Substitutions in a Minibinder Against an Actinocatenispora MarR-Type Protein

The target is an HTH marR-type domain-containing protein from Actinocatenispora.

Target sequence: MALTPEIGDEVIAAVEEAGRVFSERFGSGVQSRDSHLSATQLRVLEAIEEYEAPVVSTLAATLDMGMPSVSRVCDRLEASGWVARQPVDDDRRLIEITLTARGRRLLGDVRRQRRKLIGEVMARMPATQQQALRRGLVAFAAAAGTSIRVSGRSRPA

Starting binder sequence: DERRRRRRLLRRLFRAIARYLARLFLRAYRRSRADDDDDEDGRALFRLYRWFVRQFARLYREFRRRLRRR

The predicted pose of the binder on its target:
């Protein structure tokens, strides 16, 4: 018997709702100059940037997707001009996936748009609630075994 | 500049390890992929490969983070 039973229902529901809002408002893709970018396409693009020229099996492993599914997503990303395939020089059966200049710009735009939308929502909150949200999210991420760091401005001095 | 250089080297190392693991997996997978795609050996090989890739990816992200934030 673990814990505080009441803490669960209302707080858990709030976390679930926040996740739904984030997914719907900030994480569902981009609808700008380049058509729709799905959430799955975005996940794959971000992984390609993270690991820089991964092969398909690396993407499948890190994203927990089947290799045929990753390959089909990469086909669509390549058709849109956001990634390119290149055989590895010393084993041409290995195909690396790289971001094009257009793909890198797209990810930059997506990040700027996401940050802008989040900032607009937070600006409607009092500053004390902004800080409470920051503290809660940092604690939640730590408990979940990951780290959220707000990089930059507020650290020095 | 020194941190960027070390991050580039770390990235190249992870990429080399990931390629090496992919080569080993694909060679073994092709040999075990007899006449049937329901090959239990092939699925077991992918699970093992995935485990190794995930461990190296975790280490890579940890070291990259340490190089960015120090």
């Amino acid at each position: 018997m673990a814990l505080t039973p009441e803490i669960g229902d209302e707080v858990i529901a709030a976390v679930e709702e926040a996740g739904r809002v984030f997914s719907e408002r900030f994480g569902s893709g981009v609808q700008s100059r380049d058509s729709h970018l799905s959430a799955t396409q975005l996940r794959v693009l971000e992984a390609i940037e993270e690991y820089e020229a991964p092969v398909v099996s690396t993407l499948a492993a890190t994203l927990d997707m089947g290799m045929p599914s990753v390959s089909r997503v990469c086909d669509r990303l390549e058709a849109s001009g956001w990634v390119a395939r290149q055989p590895v020089d010393d084993d041409r059966r290995l195909i690396e996936i790289t971001l094009t200049a257009r793909g890198r710009r797209l990810l930059g735009d997506v990040r700027r748009q996401r940050r802008k939308l989040i900032g607009e929502v937070m600006a409607r909150m009092p500053a004390t609630q902004q800080q409470a949200l920051r503290r809660g999210l940092v604690a939640f991420a730590a408990a979940a075994g990951t780290s959220i760091r707000v990089s930059g401005r507020s650290r020095p001095a | 500049d020194e941190r960027r250089r070390r991050r580039r080297l770390l990235r190249r190392l992870f990429r080399a390890i990931a390629r090496y693991l992919a080569r080993l997996f694909l060679r073994a997978y092709r040999r075990s992929r007899a006449d049937d795609d329901d090959d239990e050996d092939g699925r077991a090989l992918f699970r093992l490969y995935r485990w190794f890739v995930r461990q190296f990816a975790r280490l890579y992200r940890e070291f990259r983070r340490r190089l960015r934030r120090r």

All structures and binding effects here are computed, not measured.

In the first round, is the binder's F25Y variant a stronger or weaker binder than the starting design? Prediction: Weaker. F25, on the binder's first helix, rests against target M67, a natural pairing of an aromatic ring with a flexible, nonpolar side chain. Tyrosine adds only a hydroxyl, yet the variant cannot be placed on the target with confidence, so its contacts offer no explanation. The starting design remains the running best.

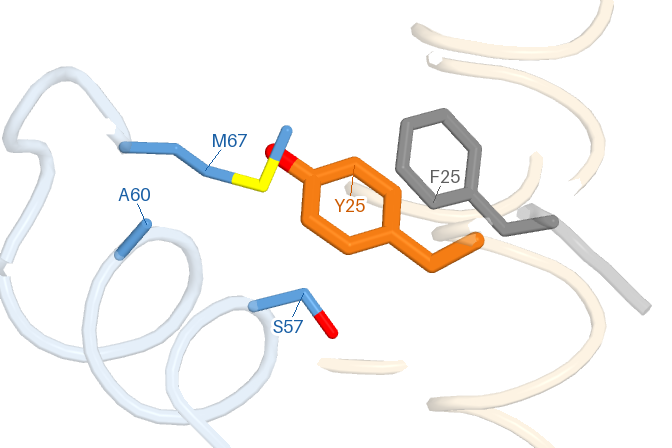
F25Y, laid onto the earlier pose, near target S57, A60 and M67, with the old side chain gray, the new one orange and target residues blue. Here and below, any dashes link polar atoms that lie close in one sampled model; some don't hold up in repeat predictions, and the text doesn't count them.

How is binding affected by R15Q together with R61S? Prediction: Negatively. On the first helix, R15 lies against target A53 and forms a salt bridge with target E96, whereas neutral Q15 hydrogen-bonds to the backbone of target E52. On the second helix, R61 contacts target E50 and hydrogen-bonds to target Y51, while S61 only hydrogen-bonds to E50. Binder F25, Y49 and Y60 also lose contacts. The missing salt bridge may matter, but the two substitutions cannot be judged separately. Both are dropped.

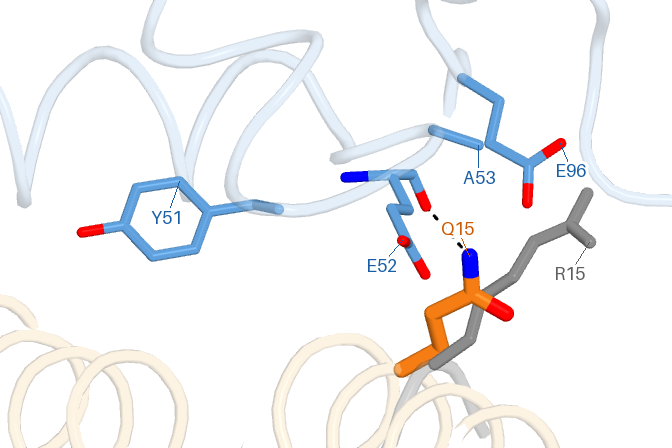
R15Q with target Y51, E52, A53 and E96.

Is binding enhanced by the variant carrying R11G and Y49I? Prediction: No, diminished. Binder R11 forms a salt bridge with target E52, and Y49, on the second helix, hydrogen-bonds to target S57 and the backbone of target T58. The variant has no reliable modelled position. Glycine gives up the charge and tends to loosen helices, while isoleucine lacks a hydroxyl, so either could be responsible. Neither is kept.

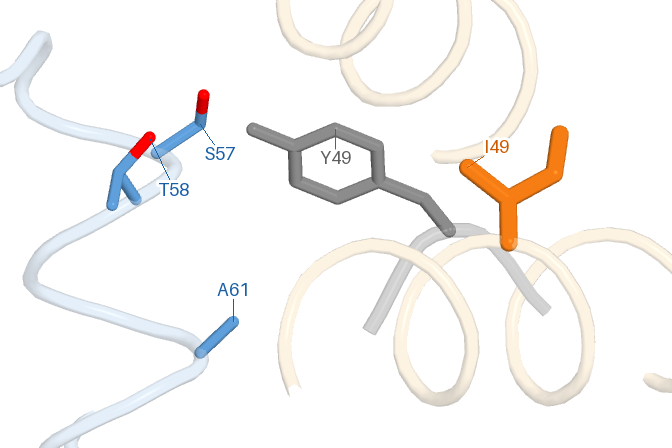
Y49I with target S57, T58 and A61.

Would R54Y count as an affinity-maturing substitution? Prediction: No, it erodes affinity. R54 reaches from the second helix to hydrogen-bond with the backbone of target A61, while Y54 finds no lasting partner. Binder Y49 gains contact with A61 and binder R61 gains a salt bridge to target E50, but binder Y60 loses its bond to the E50 backbone. A rigid ring seems a poor stand-in for arginine's flexible reach here, and R54 stays.

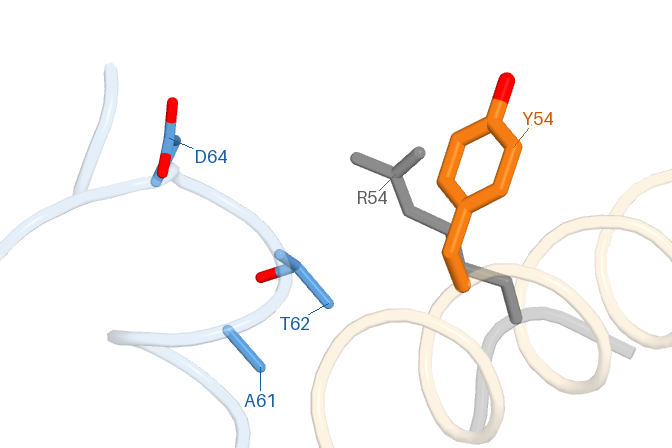
R54Y with target A61, T62 and D64.

Does R64K raise, lower or preserve binding? Prediction: It raises it. R64, late in the second helix, both leans against target E50 and forms a salt bridge with it. K64 keeps only the salt bridge. A positive charge suits this acidic neighbor either way, and the contacts do not explain lysine's advantage. The R64K variant becomes the running best.

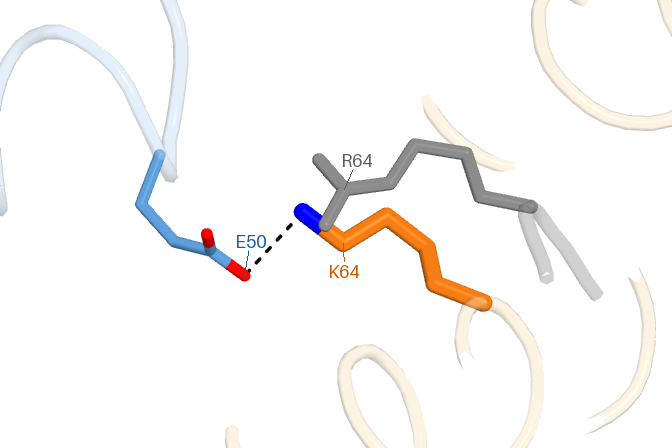
R64K with target E50.

Is the A57H variant an improvement on the running best? Prediction: No, a step backward. Binder A57, on the second helix, touches target Y51. Histidine keeps that contact and adds hydrogen bonds to target E50 and Y51, while binder Y29 and R50 gain contacts too. However, binder R54 loses its bond to target A61, binder Y60 leaves Y51, and binder R30 draws back from target R93. In this design the losses may outweigh the gains, and the substitution is set aside.

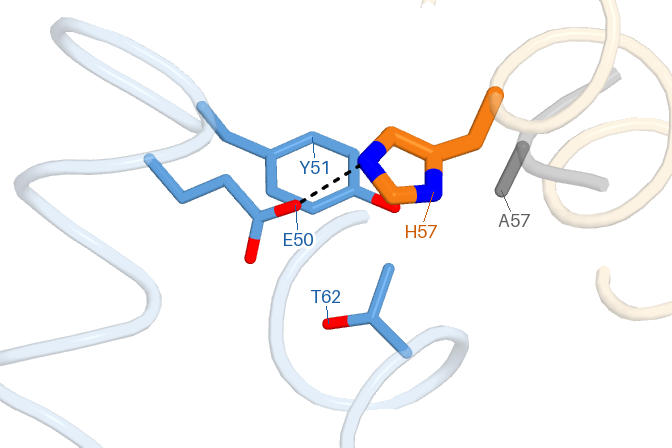
A57H with target E50, Y51 and T62.

With R65A and R70M, is the binder stronger or weaker than the running best? Prediction: Neither, about on par. Binder position 65 is in the second helix and position 70 is at the chain's end. Neither holds a lasting contact with the target before or after, which probably explains why their charges are dispensable. The running best is unchanged.

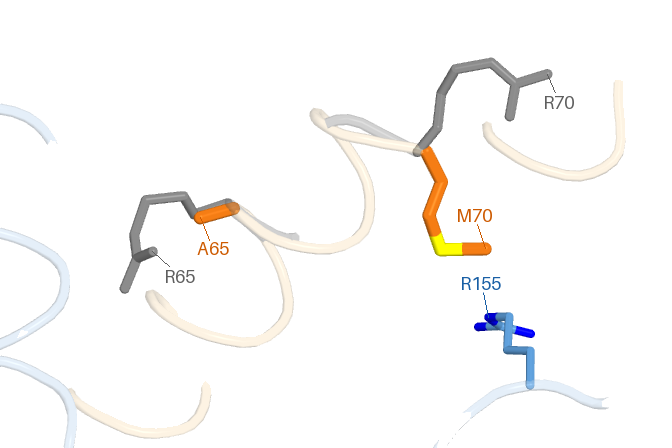
R65A and R70M with target R155, the old binder laid onto the new pose.

What does R30D do to binding? Prediction: Very little. R30, on the first helix, sits beside target R93, positive against positive. Aspartate turns that encounter into a salt bridge, but binder Y49 loses its bond to the backbone of target T58. The two effects may cancel, or a charge pair on this target loop may simply be worth little. R30 is retained.

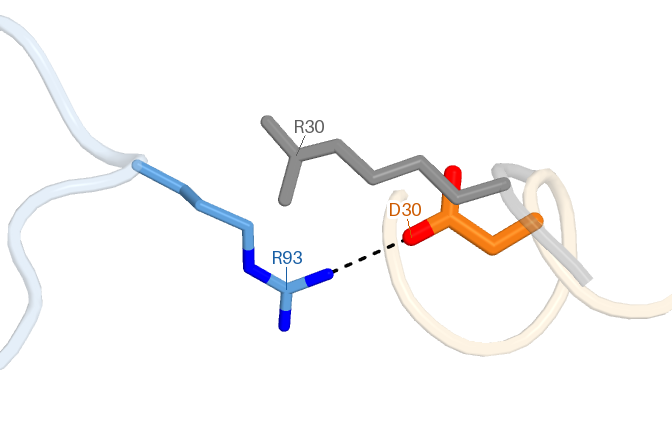
R30D with target R93.

Do A18M and R31A together enhance binding? Prediction: Yes, they enhance it. Both lie on the first helix. A18 only grazes target T58, and the longer M18 brushes target Y51 as well, while position 31 has no lasting target contact in either form. Binder F14 and R15 now settle against target E52, and binder Y29 against target M67. Meanwhile, binder K64 loses its salt bridge, Y60 leaves target Y51, and R30 eases off target R93. A subtly better seating could explain the gain, though neither substitution can claim it alone. Both enter the running best.

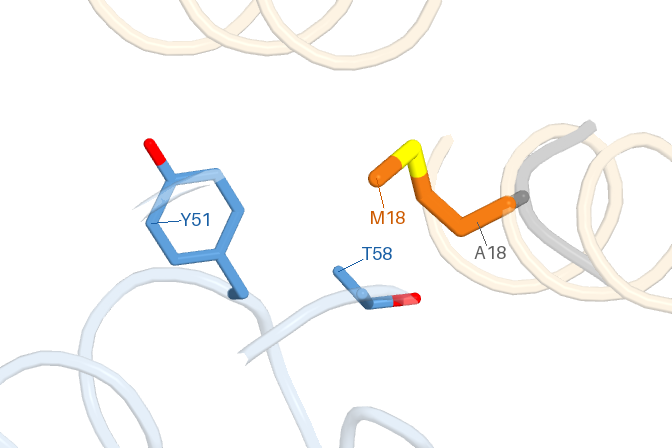
A18M with target Y51 and T58, the old binder laid onto the new pose.

On this new background, would A57H mature affinity? Prediction: Yes, it matures affinity. Where alanine only touches target Y51, the histidine ring lies against target E50 and Y51 and hydrogen-bonds to both, as suits a side chain that is flat and polar. This time nothing is lost elsewhere. The binder Y60 and R30 contacts it displaced earlier are already gone, so it plausibly brings its benefits without the former cost. H57 joins the running best.

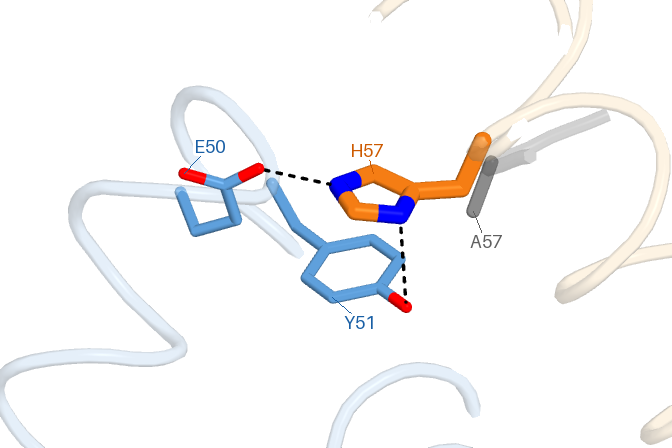
A57H with target E50 and Y51.

Does F25Y combined with R33K raise, lower or preserve binding? Prediction: It preserves it. Binder F25 now rests against target S57 as well as M67, and Y25 does the same, with binder L26 also reaching M67. Position 33, further along the first helix, has no stable target partner as arginine or lysine. With the ring's contacts intact, little change is reasonable. The pair is not adopted.

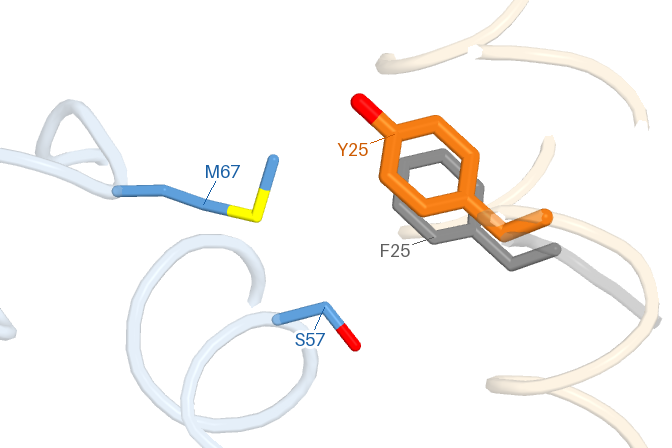
F25Y with target S57 and M67.

Does R6M improve on the running best? Prediction: No, it is roughly equal. Position 6 lies near the start of the first helix, where neither arginine nor methionine engages the target. Trading charge for a nonpolar chain apparently matters little this far from the interface, and R6 stays.

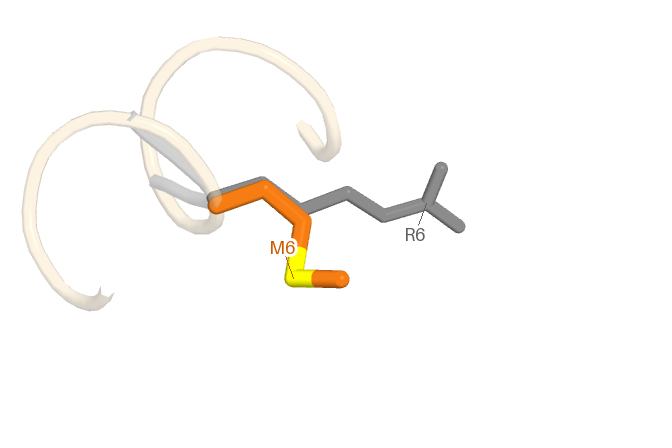
R6M, the old binder laid onto the new pose, with no target residue close enough to draw.

Does F25Y alone now make a stronger or weaker binder than the running best? Prediction: Neither, about level with it. Tyrosine again keeps phenylalanine's contacts with target S57 and M67, and binder L26 again meets M67. The substitution that hurt the starting design is tolerated here, perhaps because the rest of the interface now holds the binder more securely. F25 is kept.

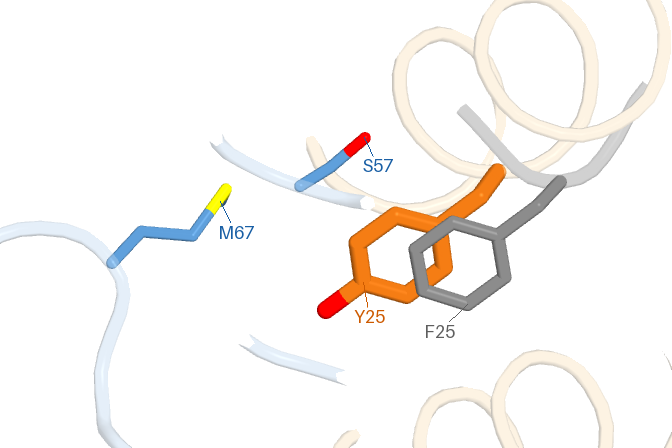
F25Y with target S57 and M67.

How does binding respond to Y49D? Prediction: Very negatively. Binder Y49 now lies against target S57, T58 and A61 and hydrogen-bonds to S57 and T58, including the T58 backbone. With aspartate, no dependable bound arrangement emerges. A short, charged side chain probably cannot supply either the ring's surface or the hydroxyl's reach, a reading that also fits the earlier variant containing Y49I. Y49 stays.

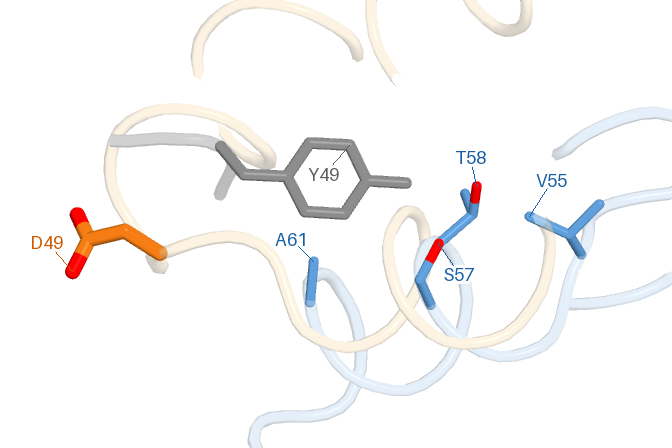
Y49D, laid onto the earlier pose, with target V55, S57, T58 and A61.

Is binding enhanced by R47Q with R61V? Prediction: No, essentially unaltered. On the second helix, position 47 has no lasting target contact either way. Binder R61 forms a salt bridge with target E50, which V61 merely skims. That bridge appears expendable, possibly because binder H57 also engages E50. The running best stands.

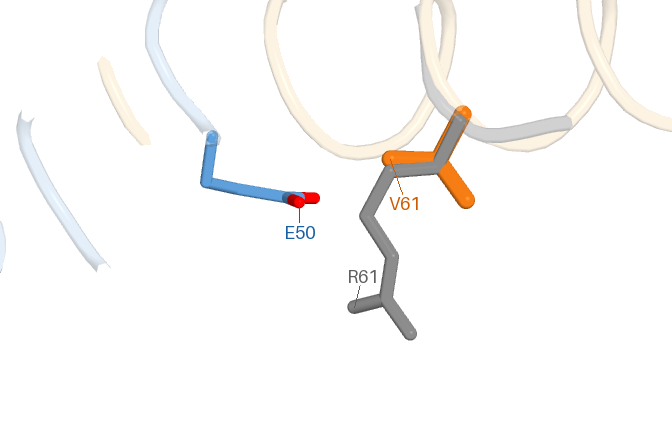
R61V with target E50.

Is F14L an affinity-maturing substitution? Prediction: No, it erodes affinity sharply. F14, on the first helix, lies against target Y51 and E52, whereas leucine maintains no target contact. Binder R15 and Y60 also stop resting against E52. Being nonpolar is evidently not enough: the broad ring seems to span a gap that leucine cannot, and to steady its neighbors. F14 is retained.

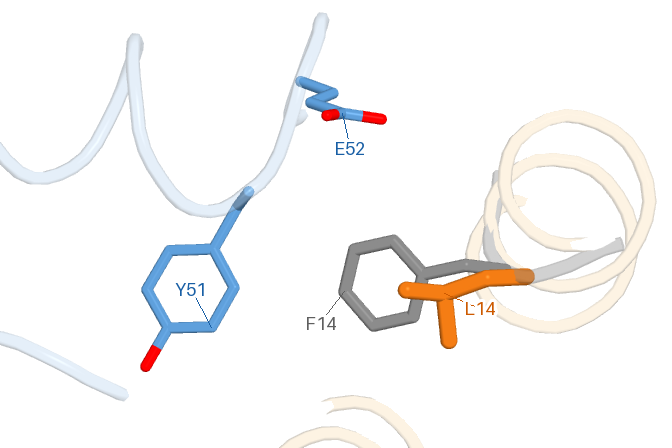
F14L with target Y51 and E52.

Does F46L raise, lower or preserve binding? Prediction: It preserves it. F46, on the second helix, touches target A60 and A61, and leucine loses that hold. The same swap that is so costly at binder position 14 makes little difference here, suggesting that these alanine contacts contribute little. The running best keeps F46.

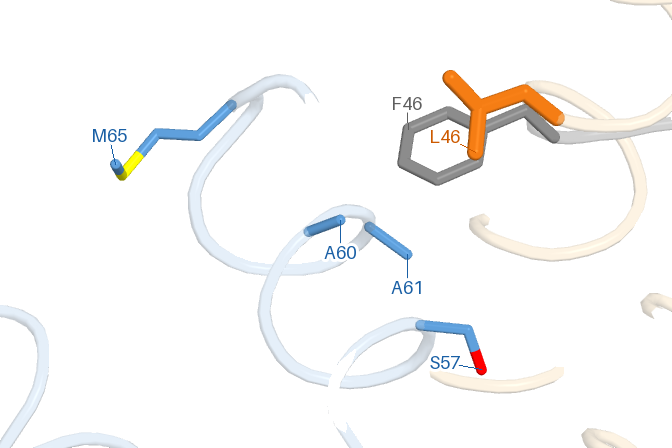
F46L with target S57, A60, A61 and M65.

The best design overall carries A18M, R31A, A57H and R64K. It is predicted to bind far better than the start, with a confidently modelled interface.

Final binder sequence: DERRRRRRLLRRLFRAIMRYLARLFLRAYRASRADDDDDEDGRALFRLYRWFVRQFHRLYREFKRRLRRR

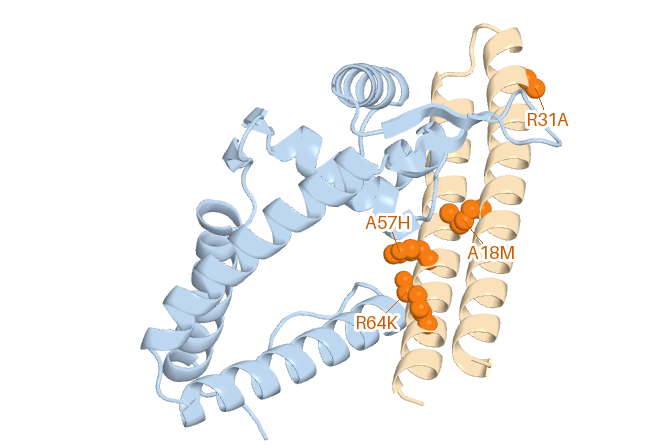
The final complex, with the target pale blue, the binder pale orange and side chains that differ from the start as orange spheres.

What, then, does this target want? Above all, the predictions favor two aromatic anchors on the binder: phenylalanine at 14 against target Y51 and E52, and tyrosine at 49, offering both ring and hydroxyl around target S57, T58 and A61. Histidine at binder 57 adds hydrogen bonds to target E50 and Y51, but is favored only once A18M and R31A are present, with M18 ending up against Y51. Binder position 25 accepts either phenylalanine or tyrosine beside target M67 in the improved design.

The modelled interface also pairs binder R11 with target E52, R15 and R19 with target E96, R23 with target D90 and D91, and R50 with target D64, though none of these is tested alone. Lysine is favored over arginine at binder 64, even though its salt bridge does not persist. Binder positions 6, 30, 33, 46, 47, 61, 65 and 70 tolerate the substitutions tried in the level rounds. The predictions argue against shrinking either anchor, against R54Y, and against the R11G and R15Q combinations. They also caution against assuming that a new hydrogen bond or salt bridge will help without checking what it displaces.